Fitting an antibody Fv to the UPF0102 protein E6I52_03810

A binder at this site has to satisfy two kinds of chemistry at once. Leucines and a tryptophan offer nonpolar surface, while neighbouring loops carry acidic and basic groups that are costly to bury without a partner. The target is the UPF0102 protein E6I52_03810 from a Chloroflexota bacterium, possibly just one domain of it. All structures and binding effects here are computed, not measured.

Target sequence: MTGHNISLGHFGELVAETHLVRSGATVLARNYRFQPGEIDLIVEHDDDLVAVEVKTRTELDLETPEEAVTRWKLRRMALGLQTFAAENDMLERHWRLDVVAVDIDLDGNVRRCEHIRDAYDG

Starting Fv: VH: EVQLVESGGGLIQPGGSLRLSCAASGLDLDFYYMHWVRQAPGKGLEWVSVLTILGLTYYADSVKGRFTISRNNSKNTLYLQMNSLRAEDTAIYYCARYRRKGLDSWGQGTLVTVSS VL: DIQMTQSPSSVSASVGDRVTITCRASQGIRKFLAWYQQKPGKAPQLLIYAASNLYSGVPPRFSGSGSGTDFTLTITSLQPEDFASYYCQQNERPNRLTFGGGTKVEIK

Backbone model:
């Protein structure tokens, strides 16, 4: 993204954040970087520490956003969330991994914003 | 399916040492807080220890300083090293996975008997 | 540590009866309470988490309620397979757990 334009991914993250805040979440971090990855959003909800992966798709994409989240990504999210918790004295908190799927049409309208709680189901 | 299988239990004298193993399949141990819970014969459940995904450890006061929880990620196996064993450590030892605010997967347990 | 006091220690009941088991925490634990069923000779199994949520595959005759310090497990129509011991467990923090003393449910 350059100038004043917002990338599709950044817009999807704003949509996801808005949805989460309306449900009572507090944003703790955005685009949290750690070795070897990144977490799109870290929120607190009902005293839970939540790592959120935001997956954004347009009508032109062939896959659903939630189908693109792999076990590899979920494992990295869990590690990163615990690293964040250690840095912020939050290791005593319950934690989980969530996915927010955002479908955006060609006109830029949000067609779906689905919050999939506890997406790592081993 | 998710499966946890404990092993390494047996008869040991007081003051002895024993290492329990918990082999996991259908889950990656380093994604979850993993716990040990014990149950003396005819008694209730007693929490023993936890290992976090970062490798931090916490213990019940009754075992602190004597027991060590650890894991080997390449073998997907959790361990409980038990030193300075006492008669009151006699129990069935379970490993369990912590997920969704509960211990949602348990092994079948391994018996440790500490007797002279 | 947070002590969990569970009552009764045992109960005799008939098939079809309503059984209520209570659990009291020594300090507030919000809703962070789990219930487990243990059949003779078997490992415990999770029934209820976060005070009131049924774990996958648990029959709807089981229910949990409460928050703060006082919690209840209810079986609304006791079945023969419900003959077991039941344990509450606080997990106000995921790195230090405490179990209640258990309740043995006997048929008759």
């Amino acid at each position: 993204m350059t100038g004043h334009n917002i990338s599709l991914g950044h817009f999807g993250e704003l949509v996801a954040e808005t949805h989460l805040v309306r449900s009572g979440a507090t944003v703790l971090a955005r685009n949290y970087r750690f070795q070897p990855g990144e977490i799109d959003l870290i929120v607190e909800h009902d005293d839970d520490l939540v790592a959120v992966e935001v997956k954004t798709r347009t009508e032109l994409d062939l896959e659903t956003p939630e189908e693109a989240v792999t076990r590899w990504k979920l494992r990295r999210m869990a590690l990163g969330l615990q690293t964040f918790a250690a840095e912020n004295d939050m290791l005593e908190r319950h934690w989980r991994l969530d996915v927010v799927a955002v479908d955006i049409d060609l006109d830029g309208n949000v067609r779906r914003c689905e919050h999939i709680r506890d997406a790592y189901d081993g | 399916e998710v499966q946890l299988v404990e092993s390494g239990g047996g008869l040991i004298q007081p003051g002895g040492s024993l290492r329990l193993s918990c082999a996991a399949s259908g889950l990656d141990l380093d994604f979850y807080y993993m716990h040990w819970v014990r149950q003396a014969p005819g008694k209730g459940l007693e929490w023993v220890s936890v290992l976090t995904i970062l490798g931090l450890t916490y213990y019940a006061d009754s075992v602190k300083g004597r027991f060590t929880i650890s894991r080997n990620n390449s073998k997907n196996t959790l361990y409980l090293q038990m030193n300075s064993l006492r008669a009151e450590d006699t129990a069935i030892y379970y490993c369990a996975r912590y997920r969704r605010k509960g211990l949602d997967s348990w092994g079948q347990g391994t018996l440790v008997t500490v007797s002279s | 540590d947070i002590q969990m006091t569970q009552s009764p220690s045992s109960v005799s009941a008939s098939v079809g009866d309503r059984v209520t088991i209570t659990c009291r925490a020594s300090q507030g634990i919000r809703k962070f309470l789990a219930w487990y069923q243990q059949k003779p000779g078997k490992a415990p199994q999770l029934l209820i988490y976060a005070a009131s949520n049924l774990y996958s595959g648990v029959p709807p005759r089981f229910s949990g309620s409460g928050s703060g310090t006082d919690f209840t497990l209810t079986i609304t129509s006791l079945q023969p397979e419900d003959f077991a011991s039941y344990y509450c467990q606080q997990n106000e923090r995921p790195n230090r757990l405490t179990f209640g003393g258990g309740t043995k449910v006997e048929i008759k």

Numbering runs sequentially along each chain. Binder residues carry VH or VL, and all others belong to the target. A script chooses the substitutions, making each candidate from the running best.

The first candidate combines VH Y32→W, VH R97→L and VH K101→H. VH Y32 rests on Y120, VH R97 has no lasting contact, and VH K101 pairs with D48 and lies against H94. The short version: likely worse binding. The tryptophan adds a contact with W95 and the leucine stays free, but the histidine makes only a hydrogen bond to D48 and leaves H94. Trading a salt bridge for a shorter, mostly neutral side chain plausibly costs more than the tryptophan gains.

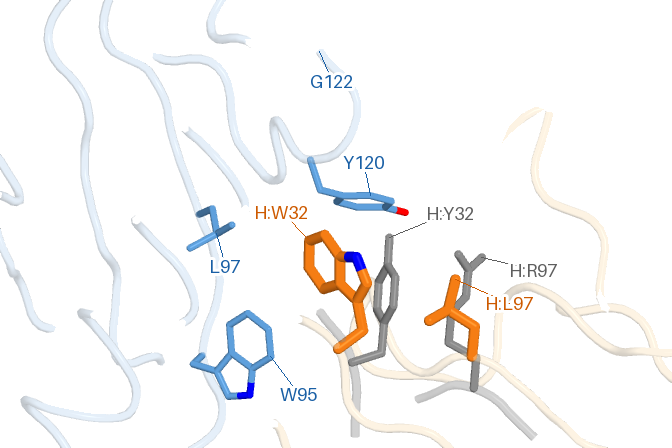
VH Y32→W and VH R97→L near target W95, L97, Y120 and G122, with old side chains gray, new ones orange and target residues blue. The close-ups each come from a single predicted structure, whose polar contacts are dashed; the discussion ignores those that don't recur across predictions.

Next come VH Y33→H, VH R97→Y, VH R100→Y and VL P94→R. VH Y33 hydrogen-bonds to Q82 and leans on W95, VH R97 is free, VH R100 pairs with D118 and D121, and VL P94 sits against E92, R93 and H94. Our model suggests that this set severely hinders recognition. No reliable bound arrangement emerges, so there are no new contacts to read, and the cause could lie in any of the changes.

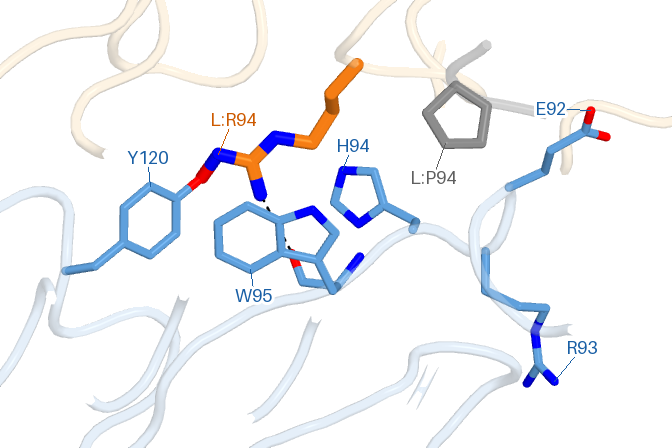
VL P94→R with target E92, R93, H94, W95 and Y120.

Candidate three carries VH L54→H, VH L56→I and VL F32→R, whose original residues touch Q82, L91 and H94, respectively. In complex with the target, this variant is predicted to lose affinity. Yet the histidine adds a hydrogen bond to T83, the isoleucine keeps L91, and the arginine pairs with D48. Elsewhere, nonpolar contacts with Y120, W95 and H94 disappear, so the new polar bonds may not repay the lost packing and the cost of shedding water.

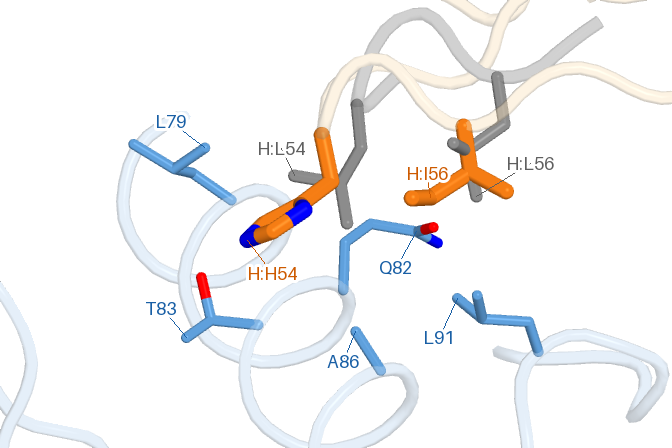
VH L54→H and VH L56→I with target L79, Q82, T83, A86 and L91.

Candidate four has VH D28→I, VH D30→L and VH L56→Y. The aspartates form salt bridges with R71 and R75, respectively, and the leucine touches L91. Predicted engagement of the target persists about unchanged. Both bridges go, with the isoleucine only grazing R75 and the new leucine finding no partner, while the tyrosine covers A86 and L91. Either those bridges are worth little, as is common for exposed ion pairs, or the tyrosine compensates. The running best stays.

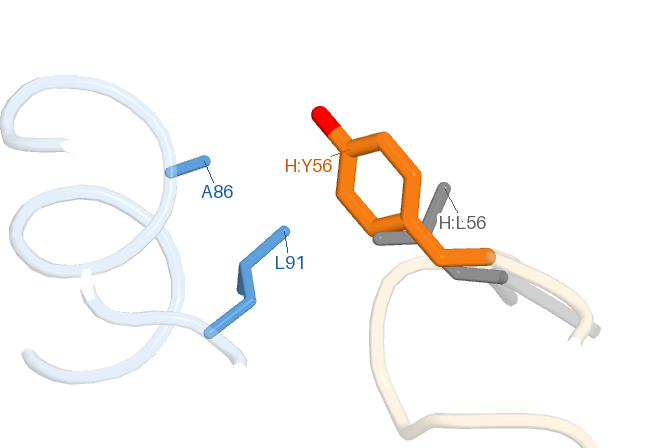
VH L56→Y with target A86 and L91.

Candidate five brings VH G26→A, VH D30→Y, VH Y33→D and VL R30→E. The glycine makes no regular contact, VH D30 pairs with R75, VH Y33 holds Q82 and W95, and VL R30 pairs with D47. We'd expect binding to be far weaker than the running best's. The complex cannot be placed with confidence. A carboxylate replacing the ring beside W95 and a charge reversal opposite D47 are both reasonable suspects.

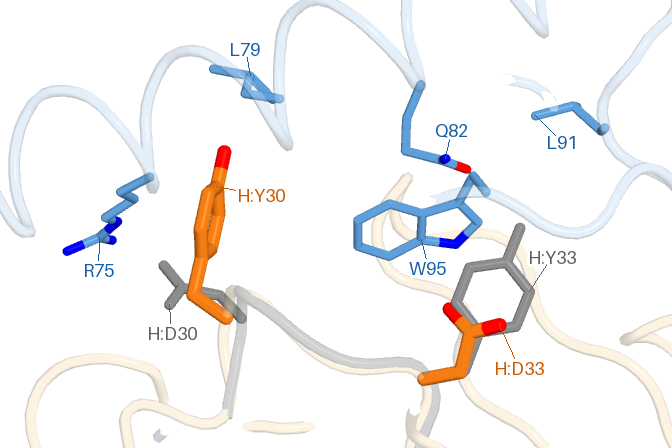
VH Y33→D and VH D30→Y laid onto the earlier design's pose, with target R75, L79, Q82, L91 and W95.

Candidate six is VH I53→K, VL R93→Y and VL P94→E. The isoleucine lies against Q82 and W95, the arginine pairs with E92, and the proline touches E92 through H94. With these substitutions, affinity will probably fall sharply. Again there is no trustworthy pose. I suspect the cost of putting charges where two nonpolar side chains were packed, though the effects cannot be separated.

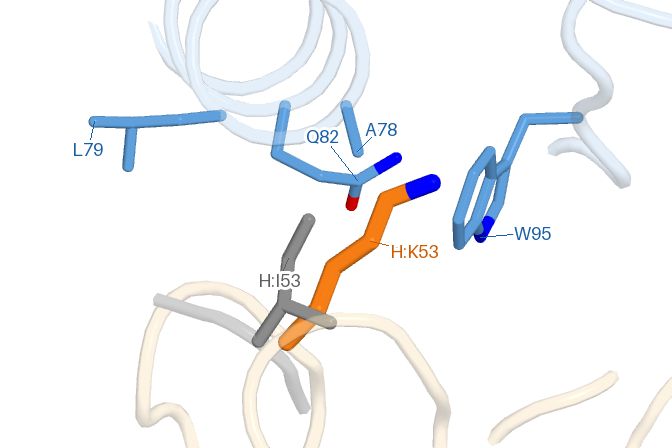
VH I53→K laid onto the earlier design's pose, with target A78, L79, Q82 and W95.

Candidate seven makes VH L29→I, VH I53→L and VL N95→T. VH L29 has no persistent contact, VH I53 touches Q82 and W95, and VL N95 only brushes L91 and E92. In short, likely better binding. The new leucine keeps both partners and reaches A78, the threonine hydrogen-bonds to E92, and VH I29 stays off the target. Moving the branch point along the side chain may suit the helix surface, and the hydrogen bond may help too. All three carry forward into the new running best.

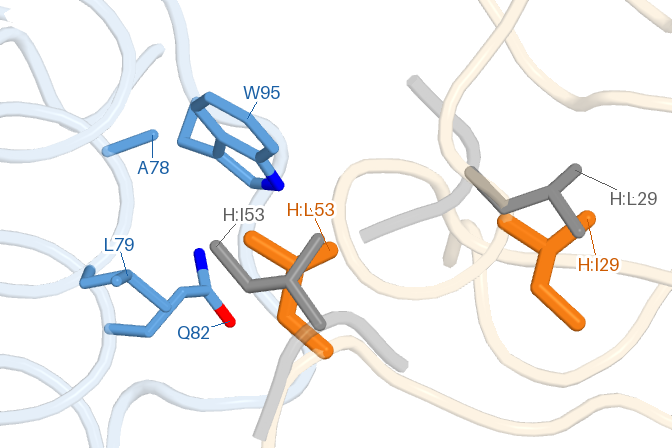
VH I53→L and VH L29→I with target A78, L79, Q82 and W95.

Candidate eight introduces VH D30→R, VH F31→W and VL R93→K. The aspartate pairs with R75, the phenylalanine lies among L74, R75, A78 and Y120, and the arginine rests on E92. Our model suggests that the set greatly enhances recognition. The tryptophan spans R75, L79 and G122 and makes a backbone hydrogen bond with Y120, while neighbouring VH Y32 gains hydrogen bonds to D121. The lysine stays on E92, and VH R30 has no settled partner. The larger ring, tying the helix to the target's C-terminal tail, is the likeliest explanation, although it is never tested alone. This becomes the running best.

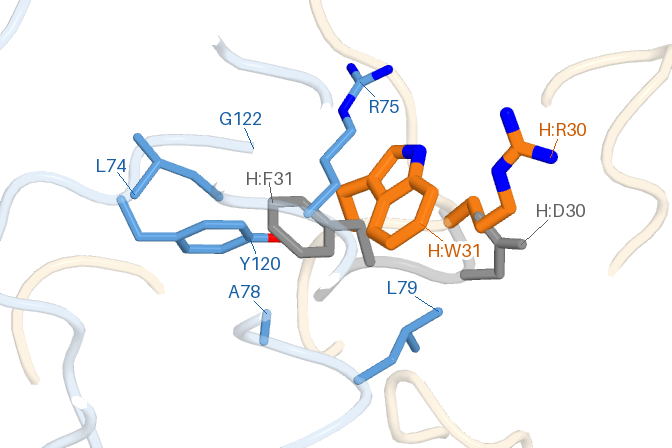
VH F31→W and VH D30→R with target L74, R75, A78, L79, Y120 and G122.

Candidate nine tries VH L53→F, VH Y58→E, VH K101→R and VL K93→N. The leucine now sits against L79 and W95, the tyrosine skims L91, VH K101 holds D48 and H94, and VL K93 touches E92. The variant is predicted to be strongly affinity-reducing. It yields no dependable complex. A phenyl ring might crowd the leucine's space, but without contacts that remains a guess.

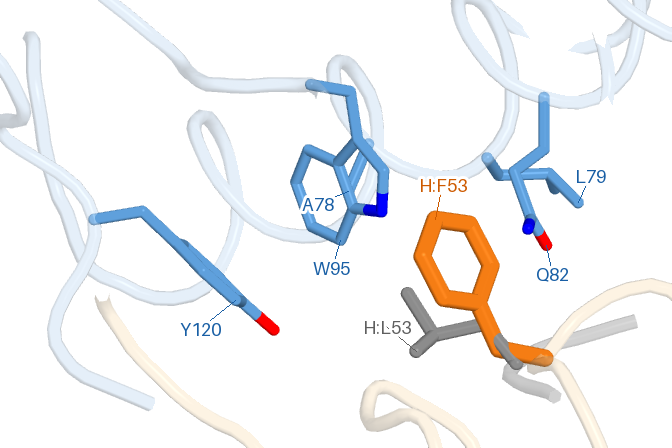
VH L53→F with target A78, L79, Q82, W95 and Y120.

Candidate ten joins VH Y33→H, VH R99→K, VL R30→Q and VL P94→L. VH Y33 hydrogen-bonds to Q82 and W95, the arginines pair with D121 and D47, respectively, and the proline lies along E92 through H94. Modelled engagement wanes steeply. The lysine keeps D121, and the leucine adds a backbone-to-backbone hydrogen bond with E92. However, the histidine hardly reaches Q82 or W95, and the glutamine barely meets D47. Loosening those two separate anchors probably outweighs the new bond.

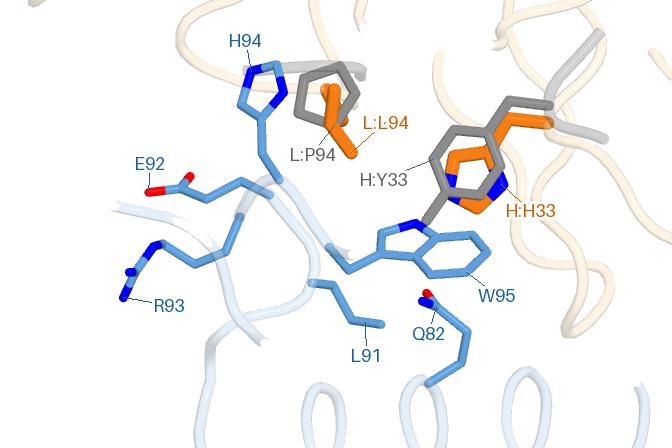
VL P94→L and VH Y33→H with target Q82, L91, E92, R93, H94 and W95.

Candidate eleven contains VH Y33→F, VH Y98→N, VL R30→G and VL F32→V. VH Y33 bonds to Q82 and W95, VH Y98 touches H94, VL R30 pairs with D47, and VL F32 covers D47 and H94. We'd expect weaker binding than the running best's. The new phenylalanine still packs but has no hydroxyl for hydrogen bonding, the asparagine and glycine lose contact, and the valine keeps only H94. VL E92 also ends up near D48, like charge against like. Several losses likely add up.

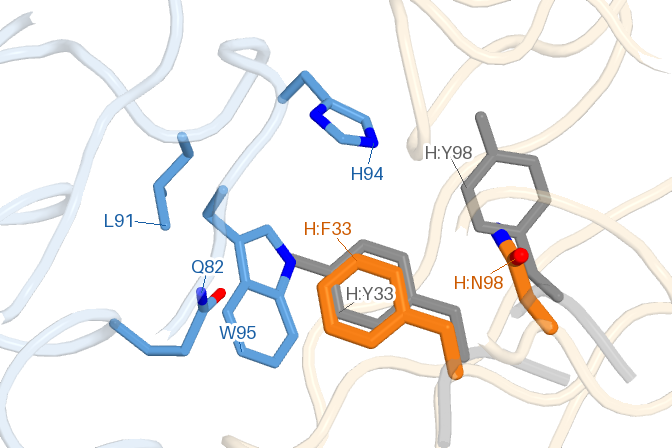
VH Y33→F and VH Y98→N with target Q82, L91, H94 and W95.

Candidate twelve has VH Y58→L, VL F32→Y and VL P94→F. The originals, in that order, graze L91, cover D47 and H94, and line E92 through H94. Given these changes, affinity will probably decrease. The leucine touches nothing consistently, and the new phenylalanine reaches W95 but leaves E92. The tyrosine hydrogen-bonds to D48, which loses its bridge to VH K101 and pairs with VL R30 instead. This reshuffling may be a poor trade.

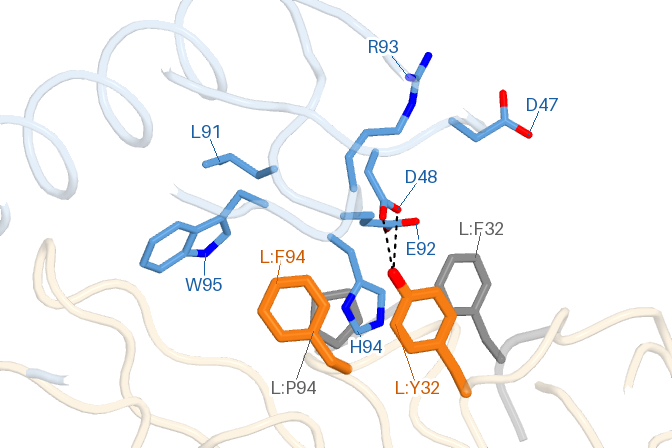
VL P94→F and VL F32→Y with target D47, D48, L91, E92, R93, H94 and W95.

Candidate thirteen makes VL R30→N, VL F32→Y, VL K93→Y and VL P94→E, replacing residues that together contact D47 and E92 through H94. The short version: probably worse binding. The asparagine loses D47, VL Y32 again bonds to D48, and VL Y93 stays on E92. The glutamate hydrogen-bonds to H94 but gives up E92 and R93. Removing two positive charges and adding a negative one probably suits this acidic edge poorly.

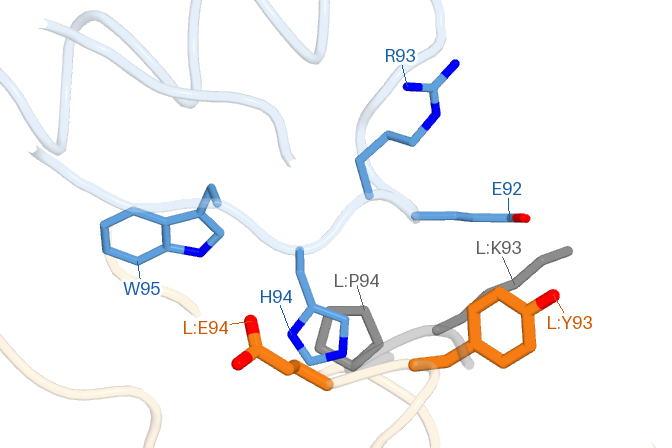
VL P94→E and VL K93→Y with target E92, R93, H94 and W95.

Candidate fourteen combines VH T52→F, VH L56→T, VL R30→K and VL P94→L. VH T52 has no stable contact, VH L56 touches L91, VL R30 pairs with D47, and VL P94 lines E92 through H94. Our model suggests that these enhance recognition. The phenylalanine joins the new threonine on L91, the lysine preserves the D47 bridge, and VH L54 spreads onto L79 and T83. VL L94 keeps the proline's partners and again bonds to the E92 backbone, plausibly through the amide hydrogen that proline lacks. Unlike in candidate ten, VH Y33 and the charge facing D47 are intact, which may let that bond pay off. All four enter the running best.

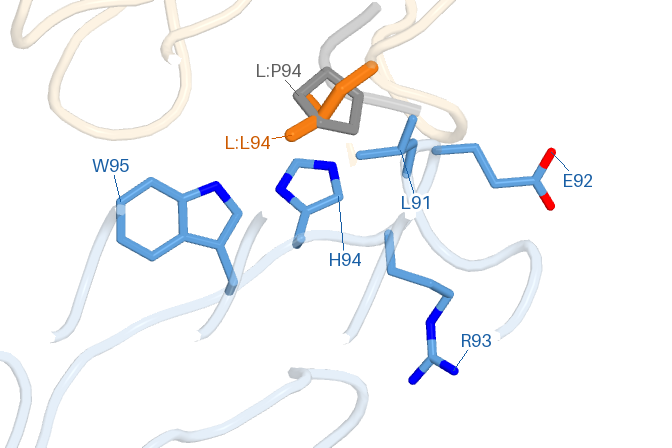
VL P94→L with target L91, E92, R93, H94 and W95.

Candidate fifteen carries VH Y33→M, VH L53→M, VH L54→Y and VL F32→L. VH Y33 holds Q82 and W95, the leucines cover L79, Q82 and T83 between them, and VL F32 touches D47 and H94. For the complex, this is predicted to be a strongly affinity-reducing change. VH M53 gains A78 and a backbone hydrogen bond with Q82, but VH M33 retains only packing on W95, VH Y54 shifts to T83 and A86, and VL L32 leaves D47. VH W31 and VH Y32 also lose their backbone bonds with the tail, suggesting that the disturbance spreads along the VH loop.

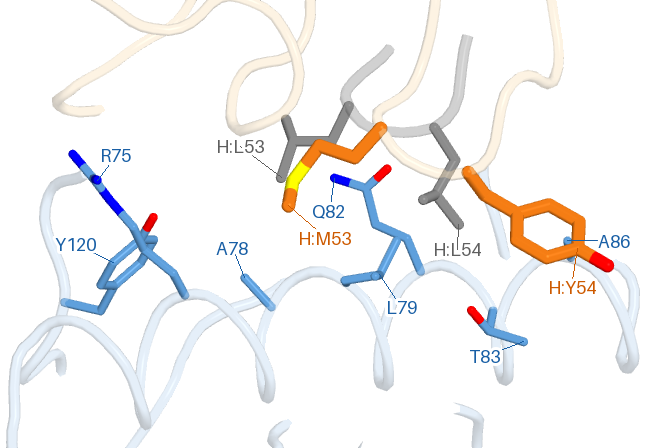
VH L53→M and VH L54→Y with target R75, A78, L79, Q82, T83, A86 and Y120.

The best design overall is candidate fourteen, which includes the substitutions from seven and eight. It is predicted to bind far better than the start, with a confidently modelled interface.

Final Fv: VH: EVQLVESGGGLIQPGGSLRLSCAASGLDIRWYYMHWVRQAPGKGLEWVSVLFLLGTTYYADSVKGRFTISRNNSKNTLYLQMNSLRAEDTAIYYCARYRRKGLDSWGQGTLVTVSS VL: DIQMTQSPSSVSASVGDRVTITCRASQGIKKFLAWYQQKPGKAPQLLIYAASNLYSGVPPRFSGSGSGTDFTLTITSLQPEDFASYYCQQNEKLTRLTFGGGTKVEIK

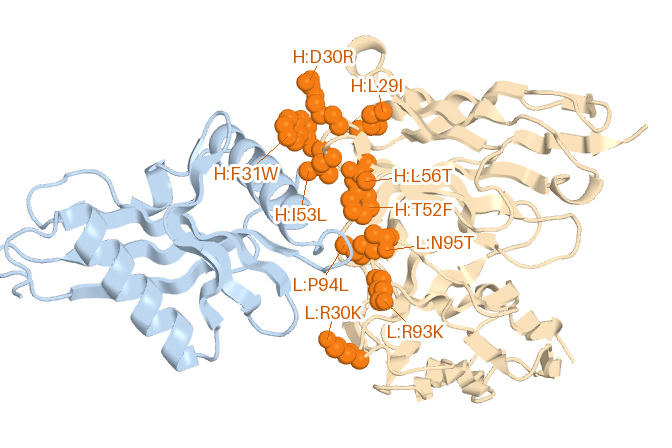
The whole final complex, with the target pale blue, the binder pale orange and side chains that differ from the start as orange spheres.

Since substitutions always come in groups, preferences at single positions are inferences. On the helix, the predictions favor tryptophan at VH 31, reaching from R75 and L79 to the tail, and leucines at VH 53 and 54. They favor tyrosine at VH 33, whose ring packs on Q82 and W95 while also hydrogen-bonding to them. The target's L91 is well served by phenylalanine at VH 52 beside threonine at VH 56. Along E92 through H94, the preference is for leucine at VL 94, with its free backbone amide, and phenylalanine at VL 32.

The acidic residues call for positive partners: lysine or arginine at VL 30 for D47, lysine at VH 101 for D48, and arginine at VH 99 for D121, backed by VH Y32. The starting salt bridges to R71 and R75 appear dispensable. The predictions argue against replacing VH Y33 or VL F32, removing the charge facing D47, putting charged side chains at VH 53 or VL 94, and giving up established packing for an extra polar bond.